# Shaping a minibinder to the surface of an RNase P protein

The surface our binder covers is made of helices, strands and loops, with hydrophobic side chains lying among many arginines and lysines. It belongs to the protein component of ribonuclease P from Porphyromonas, and the binder is a helical miniprotein of 76 residues. Every structure and every shift in binding described here is computed from modelled interfaces, not measured.

Target sequence: MTKPERLYLRDDIRCLFEKSSGSFIAYPLRVVYRIAPKSEGKEPALSVLISVAKKRFKHAVDRNRVKRLIREAYRVQKSPLYNEVEAKGLTIHFALLMLDKELPSFSQVTAAVQKTLRRLEREVARYEQ

Starting binder: DRIPEFIEAYISVMEDYLDEGDYDEFDRIGNQLIEFLRENGLDYLIKYAEKAMQAVSDEEFDKADDELGKLFEESQ

Predicted starting complex, target first:
Amino acid sequence: MTKPERLYLRDDIRCLFEKSSGSFIAYPLRVVYRIAPKSEGKEPALSVLISVAKKRFKHAVDRNRVKRLIREAYRVQKSPLYNEVEAKGLTIHFALLMLDKELPSFSQVTAAVQKTLRRLEREVARYEQ
Amino acid sequence: DRIPEFIEAYISVMEDYLDEGDYDEFDRIGNQLIEFLRENGLDYLIKYAEKAMQAVSDEEFDKADDELGKLFEESQ
Repeated sequence: MTKPERLYLRDDIRCLFEKSSGSFIAYPLRVVYRIAPKSEGKEPALSVLISVAKKRFKHAVDRNRVKRLIREAYRVQKSPLYNEVEAKGLTIHFALLMLDKELPSFSQVTAAVQKTLRRLEREVARYEQ
Repeated sequence: DRIPEFIEAYISVMEDYLDEGDYDEFDRIGNQLIEFLRENGLDYLIKYAEKAMQAVSDEEFDKADDELGKLFEESQ
């Protein structure tokens, strides 16, 4: 095992979807998540992928705008969950999948991310190793 | 069947790294996508991922986006 981080990184996306802990909708986002113990204490407590498909938004500029809105809403709200997950020695990998074809407002995205993070807090509270 | 959802996720992450100019990470995720395709008997799609990665190496970024789009369309 020369590079645990490569093997870990290699499996992150695949493991999230194949071995997910669950999924839910926080419209306009679908959320898929996996909670697990930290493997070596080096990985971040939260790891997020944001997916905005070409079938929803044909133009790259629009996909990038949506991703940027979601990323900013997450950045400003993540700290309480991040600290709780870190304190428990856990990690959450999750995907935020854009369901809608219309450009959302920042207010709509902020509400969806808030709902997402609150739900993940409940799932972390219920997690048993 | 979740294979199209996996392919969509890999492509979206590669698009993030392309937009950020992080071409080393673009290649790393591209190789993960190739391995996923091979493991699932989708070898015919690998050429699109390889062409996208070659296009980034050649600084032909519009071509890279086009090849990822073809990969997605052919995966349906």

Each mutant is made from the best design so far, called the template, and is compared with it.

## 1. E73→D

Problem: Binder E73, in helix 4, has no lasting contact with the target. What happens when E73→D shortens it by one methylene group?

Solution: The change is predicted to be beneficial. D73 forms a salt bridge with target K55, and binder E15 now rests against target K54. Since the charge is the same, the shorter side chain probably places it better. This mutant becomes the template.

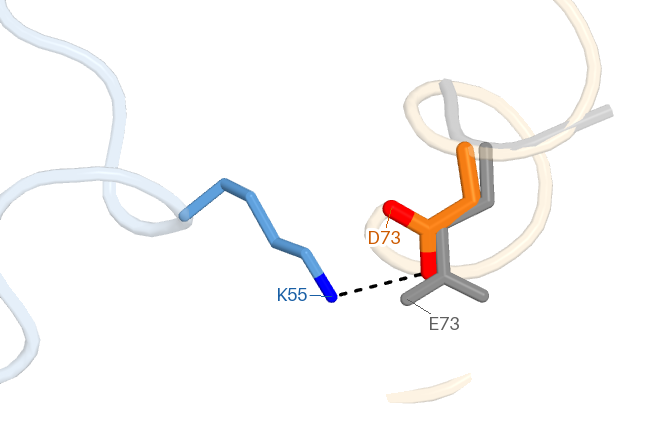
E73→D beside target K55, with the old side chain in gray, the new one in orange and the target's residues in blue. Dashes in these pictures mark polar contacts in a single prediction; the discussion ignores those that don't recur across predictions.

## 2. D16→W

Problem: Binder D16, in helix 1, forms a salt bridge with target K67. How does a large aromatic fare there, in D16→W?

Solution: The mutant underperforms badly in silico. It has no reliable placement on the target, so we cannot read new contacts. Losing the charge pair and adding a bulky indole could both contribute. D16 stays.

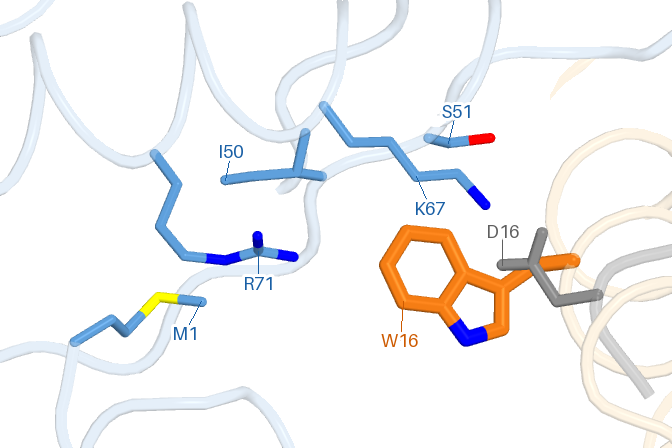
D16→W with target I50, S51, K67 and R71 among the residues drawn.

## 3. D65→A

Problem: Binder D65, in helix 4, lies against target K54 and pairs with its charge. What does trimming it to a methyl group, D65→A, do?

Solution: This is predicted to be strongly deleterious, and the modelled complex becomes uncertain. Alanine is unlikely to clash and suits a helix, so the missing carboxylate is the likeliest cause. We keep D65.

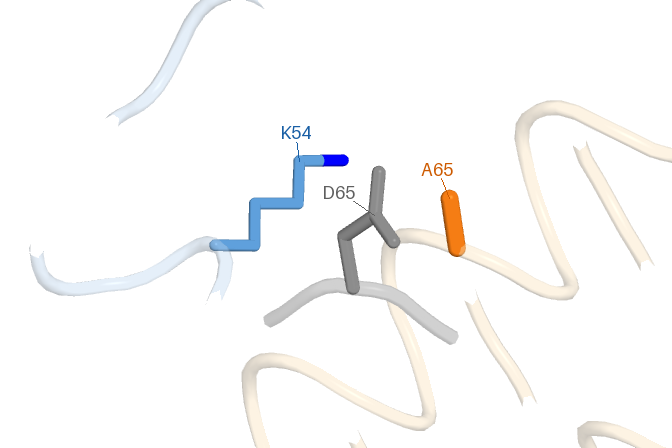
D65→A next to target K54.

## 4. F72→N

Problem: The ring of binder F72, also in helix 4, leans on target A53 and K55. What follows from the smaller, polar side chain of F72→N?

Solution: The change is predicted to be neutral. N72 only grazes target K54 and K55. Among other adjustments, binder E8 moves its salt bridge from target R56 to K55, and binder S12 moves its hydrogen bond from target S51 to the backbone of target I50. Gains and losses may cancel, and the template keeps F72.

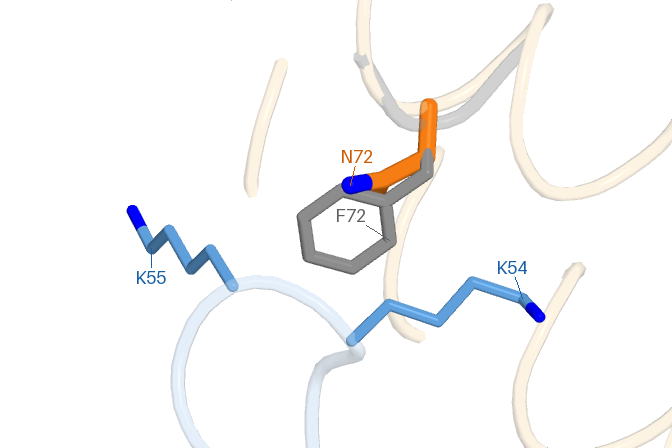
F72→N with target K54 and K55.

## 5. R28→E

Problem: Binder R28, in helix 2, touches target R10, bringing two positive charges together. What do you expect from reversing the charge with R28→E?

Solution: The mutant underperforms in silico. E28 keeps the contact with target R10 and adds a salt bridge to it, so these contacts do not explain the result. One attractive pair is not enough to judge a whole interface. R28 remains.

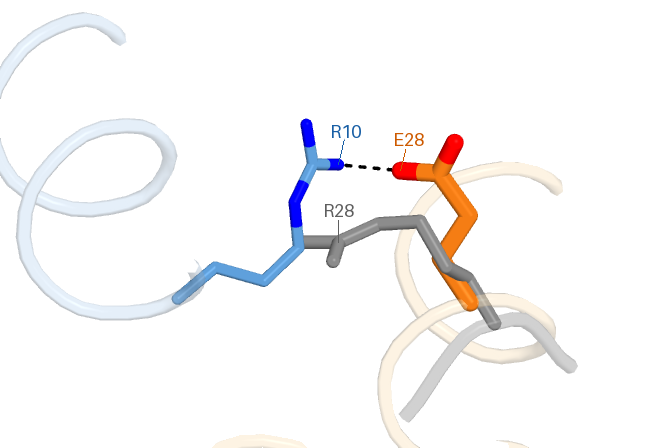
R28→E alongside target R10.

## 6. Q32→G

Problem: Binder Q32, a turn further along helix 2, only brushes target R10. What is the effect of removing its side chain with Q32→G?

Solution: Removal is predicted to be deleterious. G32 makes no persistent contact with the target, though there is little to lose. The cost may instead lie within the binder, because glycine's flexibility tends to destabilize helices. We retain Q32.

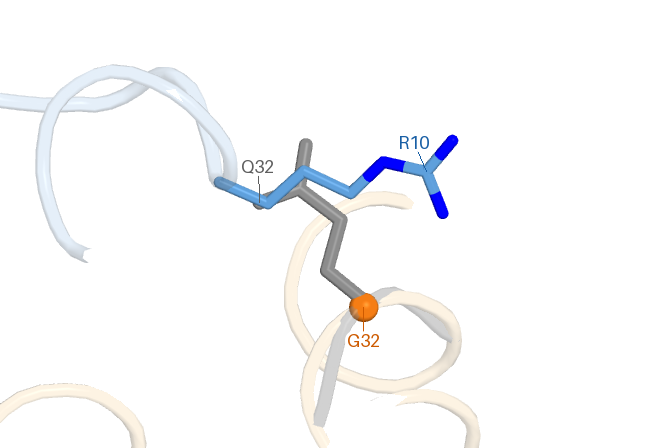
Q32→G near target R10.

## 7. D73→F

Problem: The template's D73 pairs with target K55, a side chain that offers a hydrocarbon stem as well as a charge. How does D73→F compare?

Solution: In silico it underperforms by a wide margin. The binder no longer has a trustworthy docked position. Phenylalanine cannot form the salt bridge, and presumably finds nothing to make up for it. D73 stays.

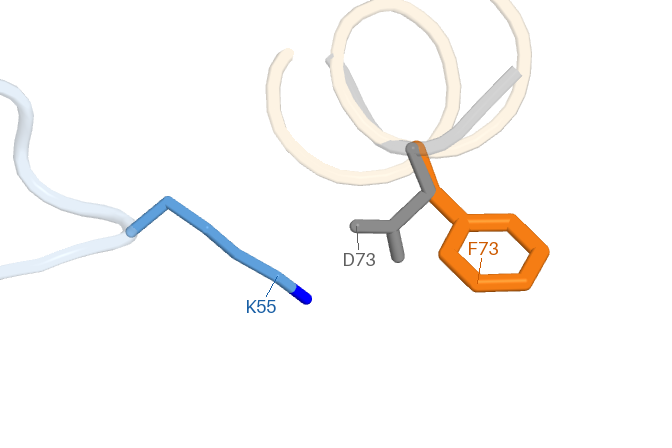
D73→F, laid onto the template's pose, with target K55.

## 8. R2→V

Problem: At the start of helix 1, binder R2 touches target S20 and hydrogen bonds to it. Where does R2→V leave the design?

Solution: The change is predicted to be deleterious. V2 has no stable target partner, and the binder shifts. Binder S12 trades its hydrogen bond to target S51 for bonds to target I50 and K67, while binder E5 loses its packing against target R30 and binder E8 its salt bridge with target R56. The long arginine may help hold this end of the helix in place, and it is kept.

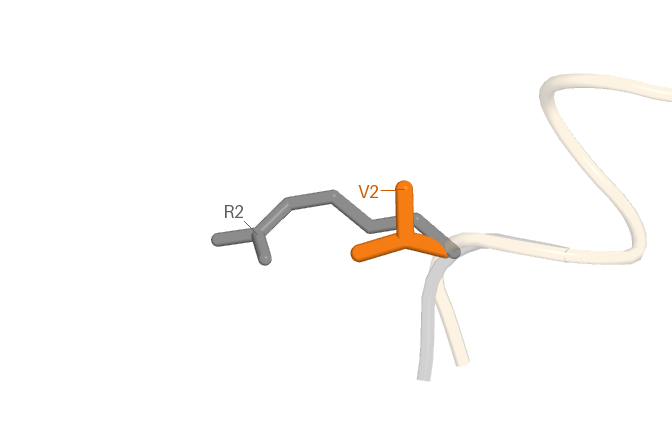
R2→V, with no target residue close enough to be drawn.

## 9. S12→Y

Problem: Binder S12, midway along helix 1, sits against target S51 and A53 and hydrogen bonds to the former. What if S12→Y carries the hydroxyl out on a ring?

Solution: That is predicted to be highly deleterious, and no dependable arrangement of the complex emerges. The helix runs close to a target strand here, so a space that fits serine probably cannot take tyrosine. The template is unchanged.

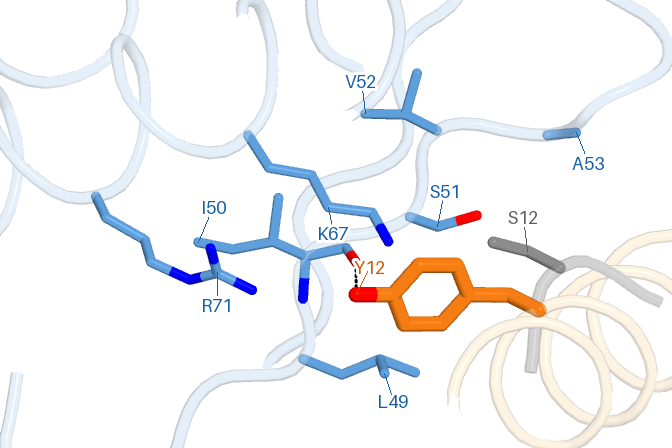
S12→Y with target L49 through A53, K67 and R71.

## 10. D16→Q

Problem: Return to binder D16 and its partner, target K67. How does the polar but uncharged side chain of D16→Q perform?

Solution: It underperforms in silico. Q16 hydrogen bonds to target R71 in place of the salt bridge, and the binder moves, exchanging several other contacts. With both glutamine and tryptophan falling short, the negative charge seems to matter, and tryptophan's bulk may explain its heavier penalty. We keep D16.

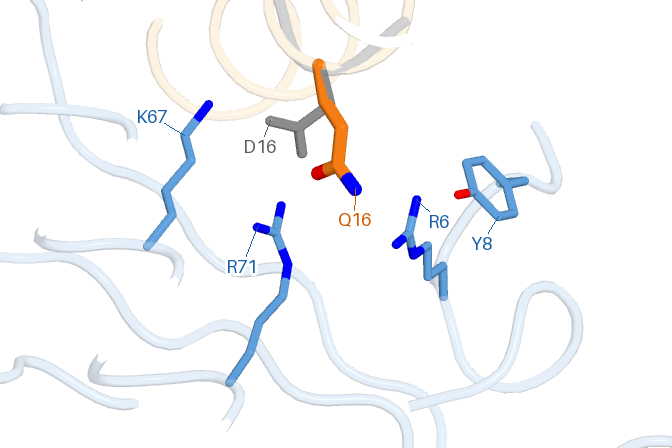
D16→Q amid target R6, Y8, K67 and R71.

## 11. D73→Y

Problem: Tyrosine is aromatic but can also hydrogen bond. What does D73→Y do opposite target K55?

Solution: The swap is predicted to be deleterious. Y73 finds no lasting partner, the salt bridge is gone, and binder E15 no longer rests on target K54. Aspartate, which ranks above glutamate and both aromatics, probably owes its lead to that bridge, and it stays. The contacts do not say why tyrosine costs less than phenylalanine.

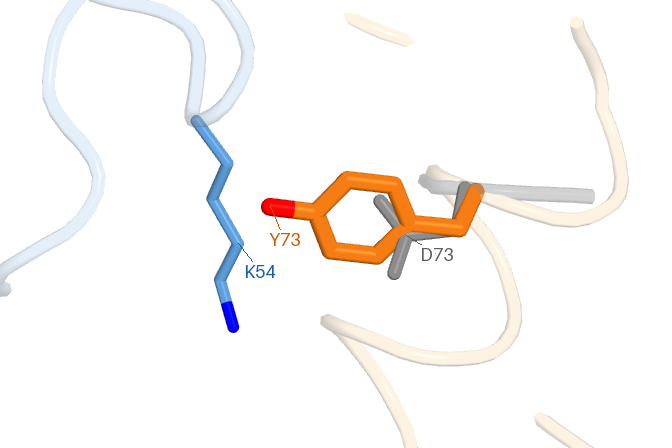
D73→Y with target K54.

## 12. F36→Y

Problem: Binder F36, in helix 2, makes glancing contact with target E18. What comes of adding a hydroxyl through F36→Y?

Solution: This mutant underperforms the template in silico. Y36 lies against target R14 and the binder settles differently. Some contacts appear, but helix 1 loses packing on target R30, a salt bridge with target R56 and the hydrogen bond from binder S12 to target S51. The repositioning may cost more than it brings, so F36 remains.

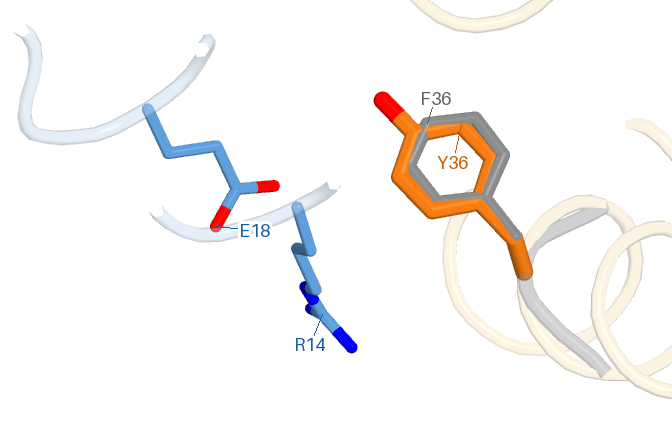
F36→Y with target R14 and E18.

## 13. A9→I

Problem: Binder A9, in helix 1, touches target F17. How does the interface respond to the larger, branched side chain of A9→I?

Solution: The mutant outperforms the template by a wide margin in silico. I9 packs against target I13, L49 and L97, which suggests that it fills a hydrophobic hollow that alanine leaves open. Binder R2 and I3 now engage target F17, although binder F72 loses touch with target A53. I9 joins D73 in the new template.

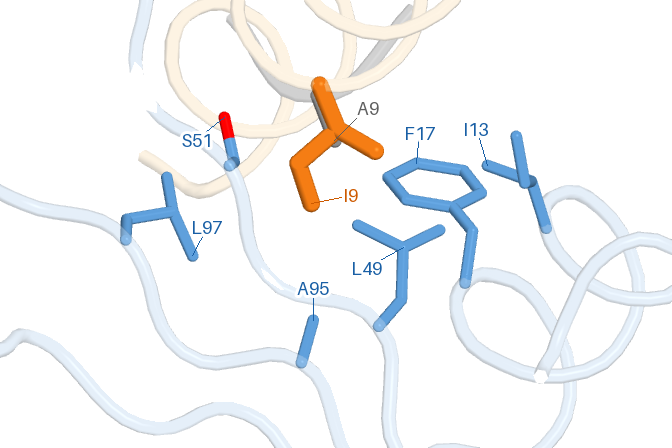
A9→I among target I13, F17, L49, S51, A95 and L97.

## 14. F6→S

Problem: One turn away, binder F6 contacts target I13, L16, F17 and V32. What is the result of F6→S?

Solution: Serine is predicted to be deleterious. Of those partners it keeps only target F17, which in turn loses contact with binder I3 and F36. New packing elsewhere, including on target L97, apparently cannot replace a ring that covers so much nonpolar surface. F6 is retained.

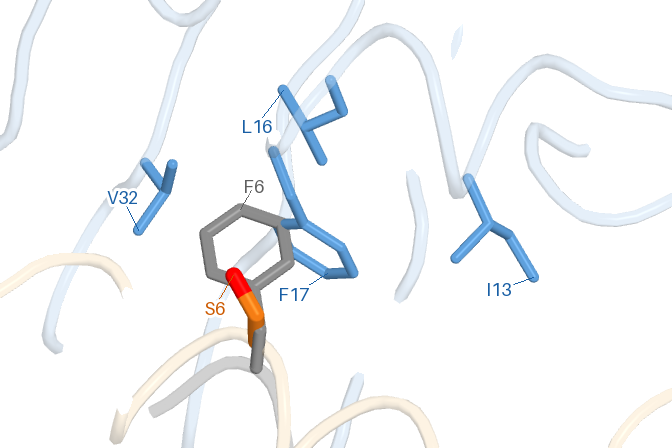
F6→S with target I13, L16, F17 and V32.

## 15. E5→V + E39→D

Problem: Binder E5, in helix 1, forms a salt bridge with target R30. Binder E39, in helix 2, forms one with target R14 but lies near the like charge of target E18. What does E5→V + E39→D do?

Solution: Together the changes are predicted to be beneficial. V5 gives up the salt bridge but still touches target R30 and also reaches target L97. D39 keeps its bridge, lies against target R14 and is no longer close to target E18. Binder Y17 and E20 gain contacts with target R10, and binder E8 with target L97. Wider hydrophobic contact and less repulsion are both plausible causes, but this mutant cannot separate them. Both changes enter the template.

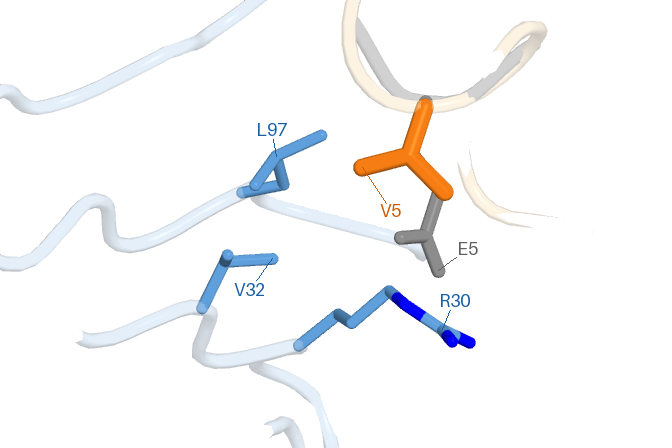
E5→V with target R30, V32 and L97.

## 16. F36→L

Problem: In this template, binder F36 rests on target F17. What happens when F36→L replaces the ring with an aliphatic side chain?

Solution: The replacement is predicted to be neutral. L36 touches the same target residue, while binder Y10 and E35 gain polar contacts with target R14. Taken with the tyrosine mutant, this suggests that nonpolar character matters more here than aromaticity. The template keeps F36.

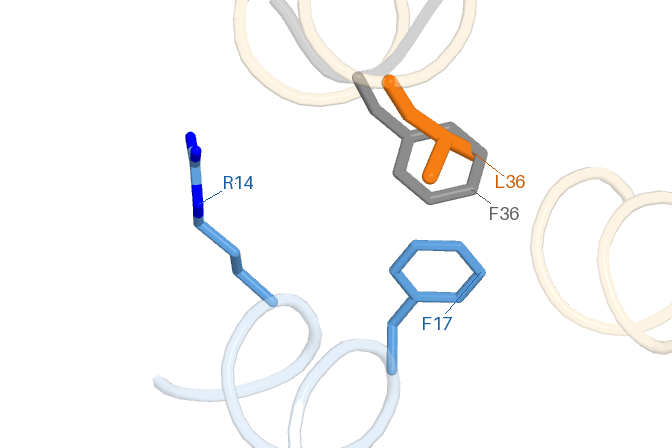
F36→L beside target R14 and F17.

## 17. D39→W

Problem: Binder D39 pairs with target R14. How does D39→W fare?

Solution: It is predicted to be neutral. W39 leaves target R14 and leans on target E18. Binder Q32 gains a hydrogen bond to the backbone of target R10, while binder D16, Y17 and E20 lose contacts with that arginine. The contacts do not make clear why these losses are tolerated. D39 stays.

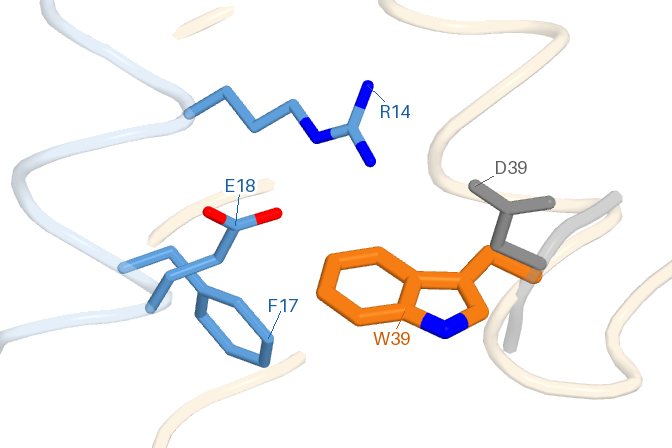
D39→W with target R14, F17 and E18.

## What this target wants from a binder

The best design carries E5→V + A9→I + E39→D + E73→D. It far outperforms the starting binder in silico, and its interface is predicted with confidence.

Final binder: DRIPVFIEIYISVMEDYLDEGDYDEFDRIGNQLIEFLRDNGLDYLIKYAEKAMQAVSDEEFDKADDELGKLFDESQ

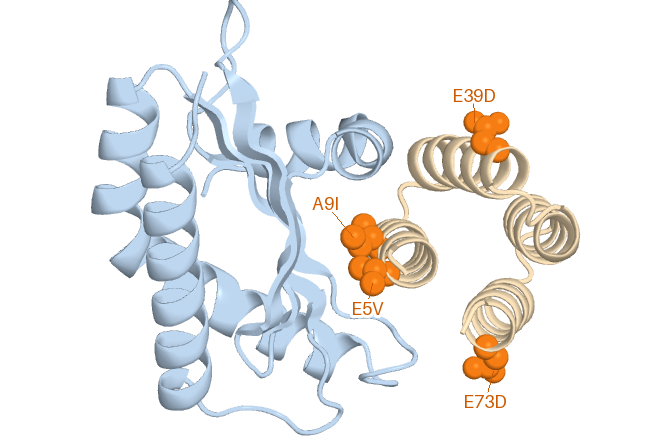
The whole final complex, with the target in pale blue, the binder in pale orange and the side chains that differ from the start as orange spheres.

The predictions favor a binder whose helix 1 lays substantial hydrophobic side chains on the target's nonpolar patch. Isoleucine at binder position 9 meets target I13, L49 and L97 and gives the largest predicted gain, while phenylalanine at position 6 covers target I13, L16, F17 and V32. Next to this core, binder position 12 favors a small hydrogen-bonding residue facing target S51.

Around the core, the predictions favor short acidic side chains opposite the target's lysines, with binder D16, D65 and D73 meeting target K67, K54 and K55, respectively. Binder V5 and D39 are favored as a pair, and arginine is preferred to the alternatives tried at binder positions 2 and 28. There is some freedom elsewhere in the binder: position 36 accepts leucine, 39 tryptophan and 72 asparagine.

On the binder, the predictions argue against removing the three lysine-facing carboxylates, adding bulk at position 12, making position 6 small and polar, or placing glycine at 32 or tyrosine at 36.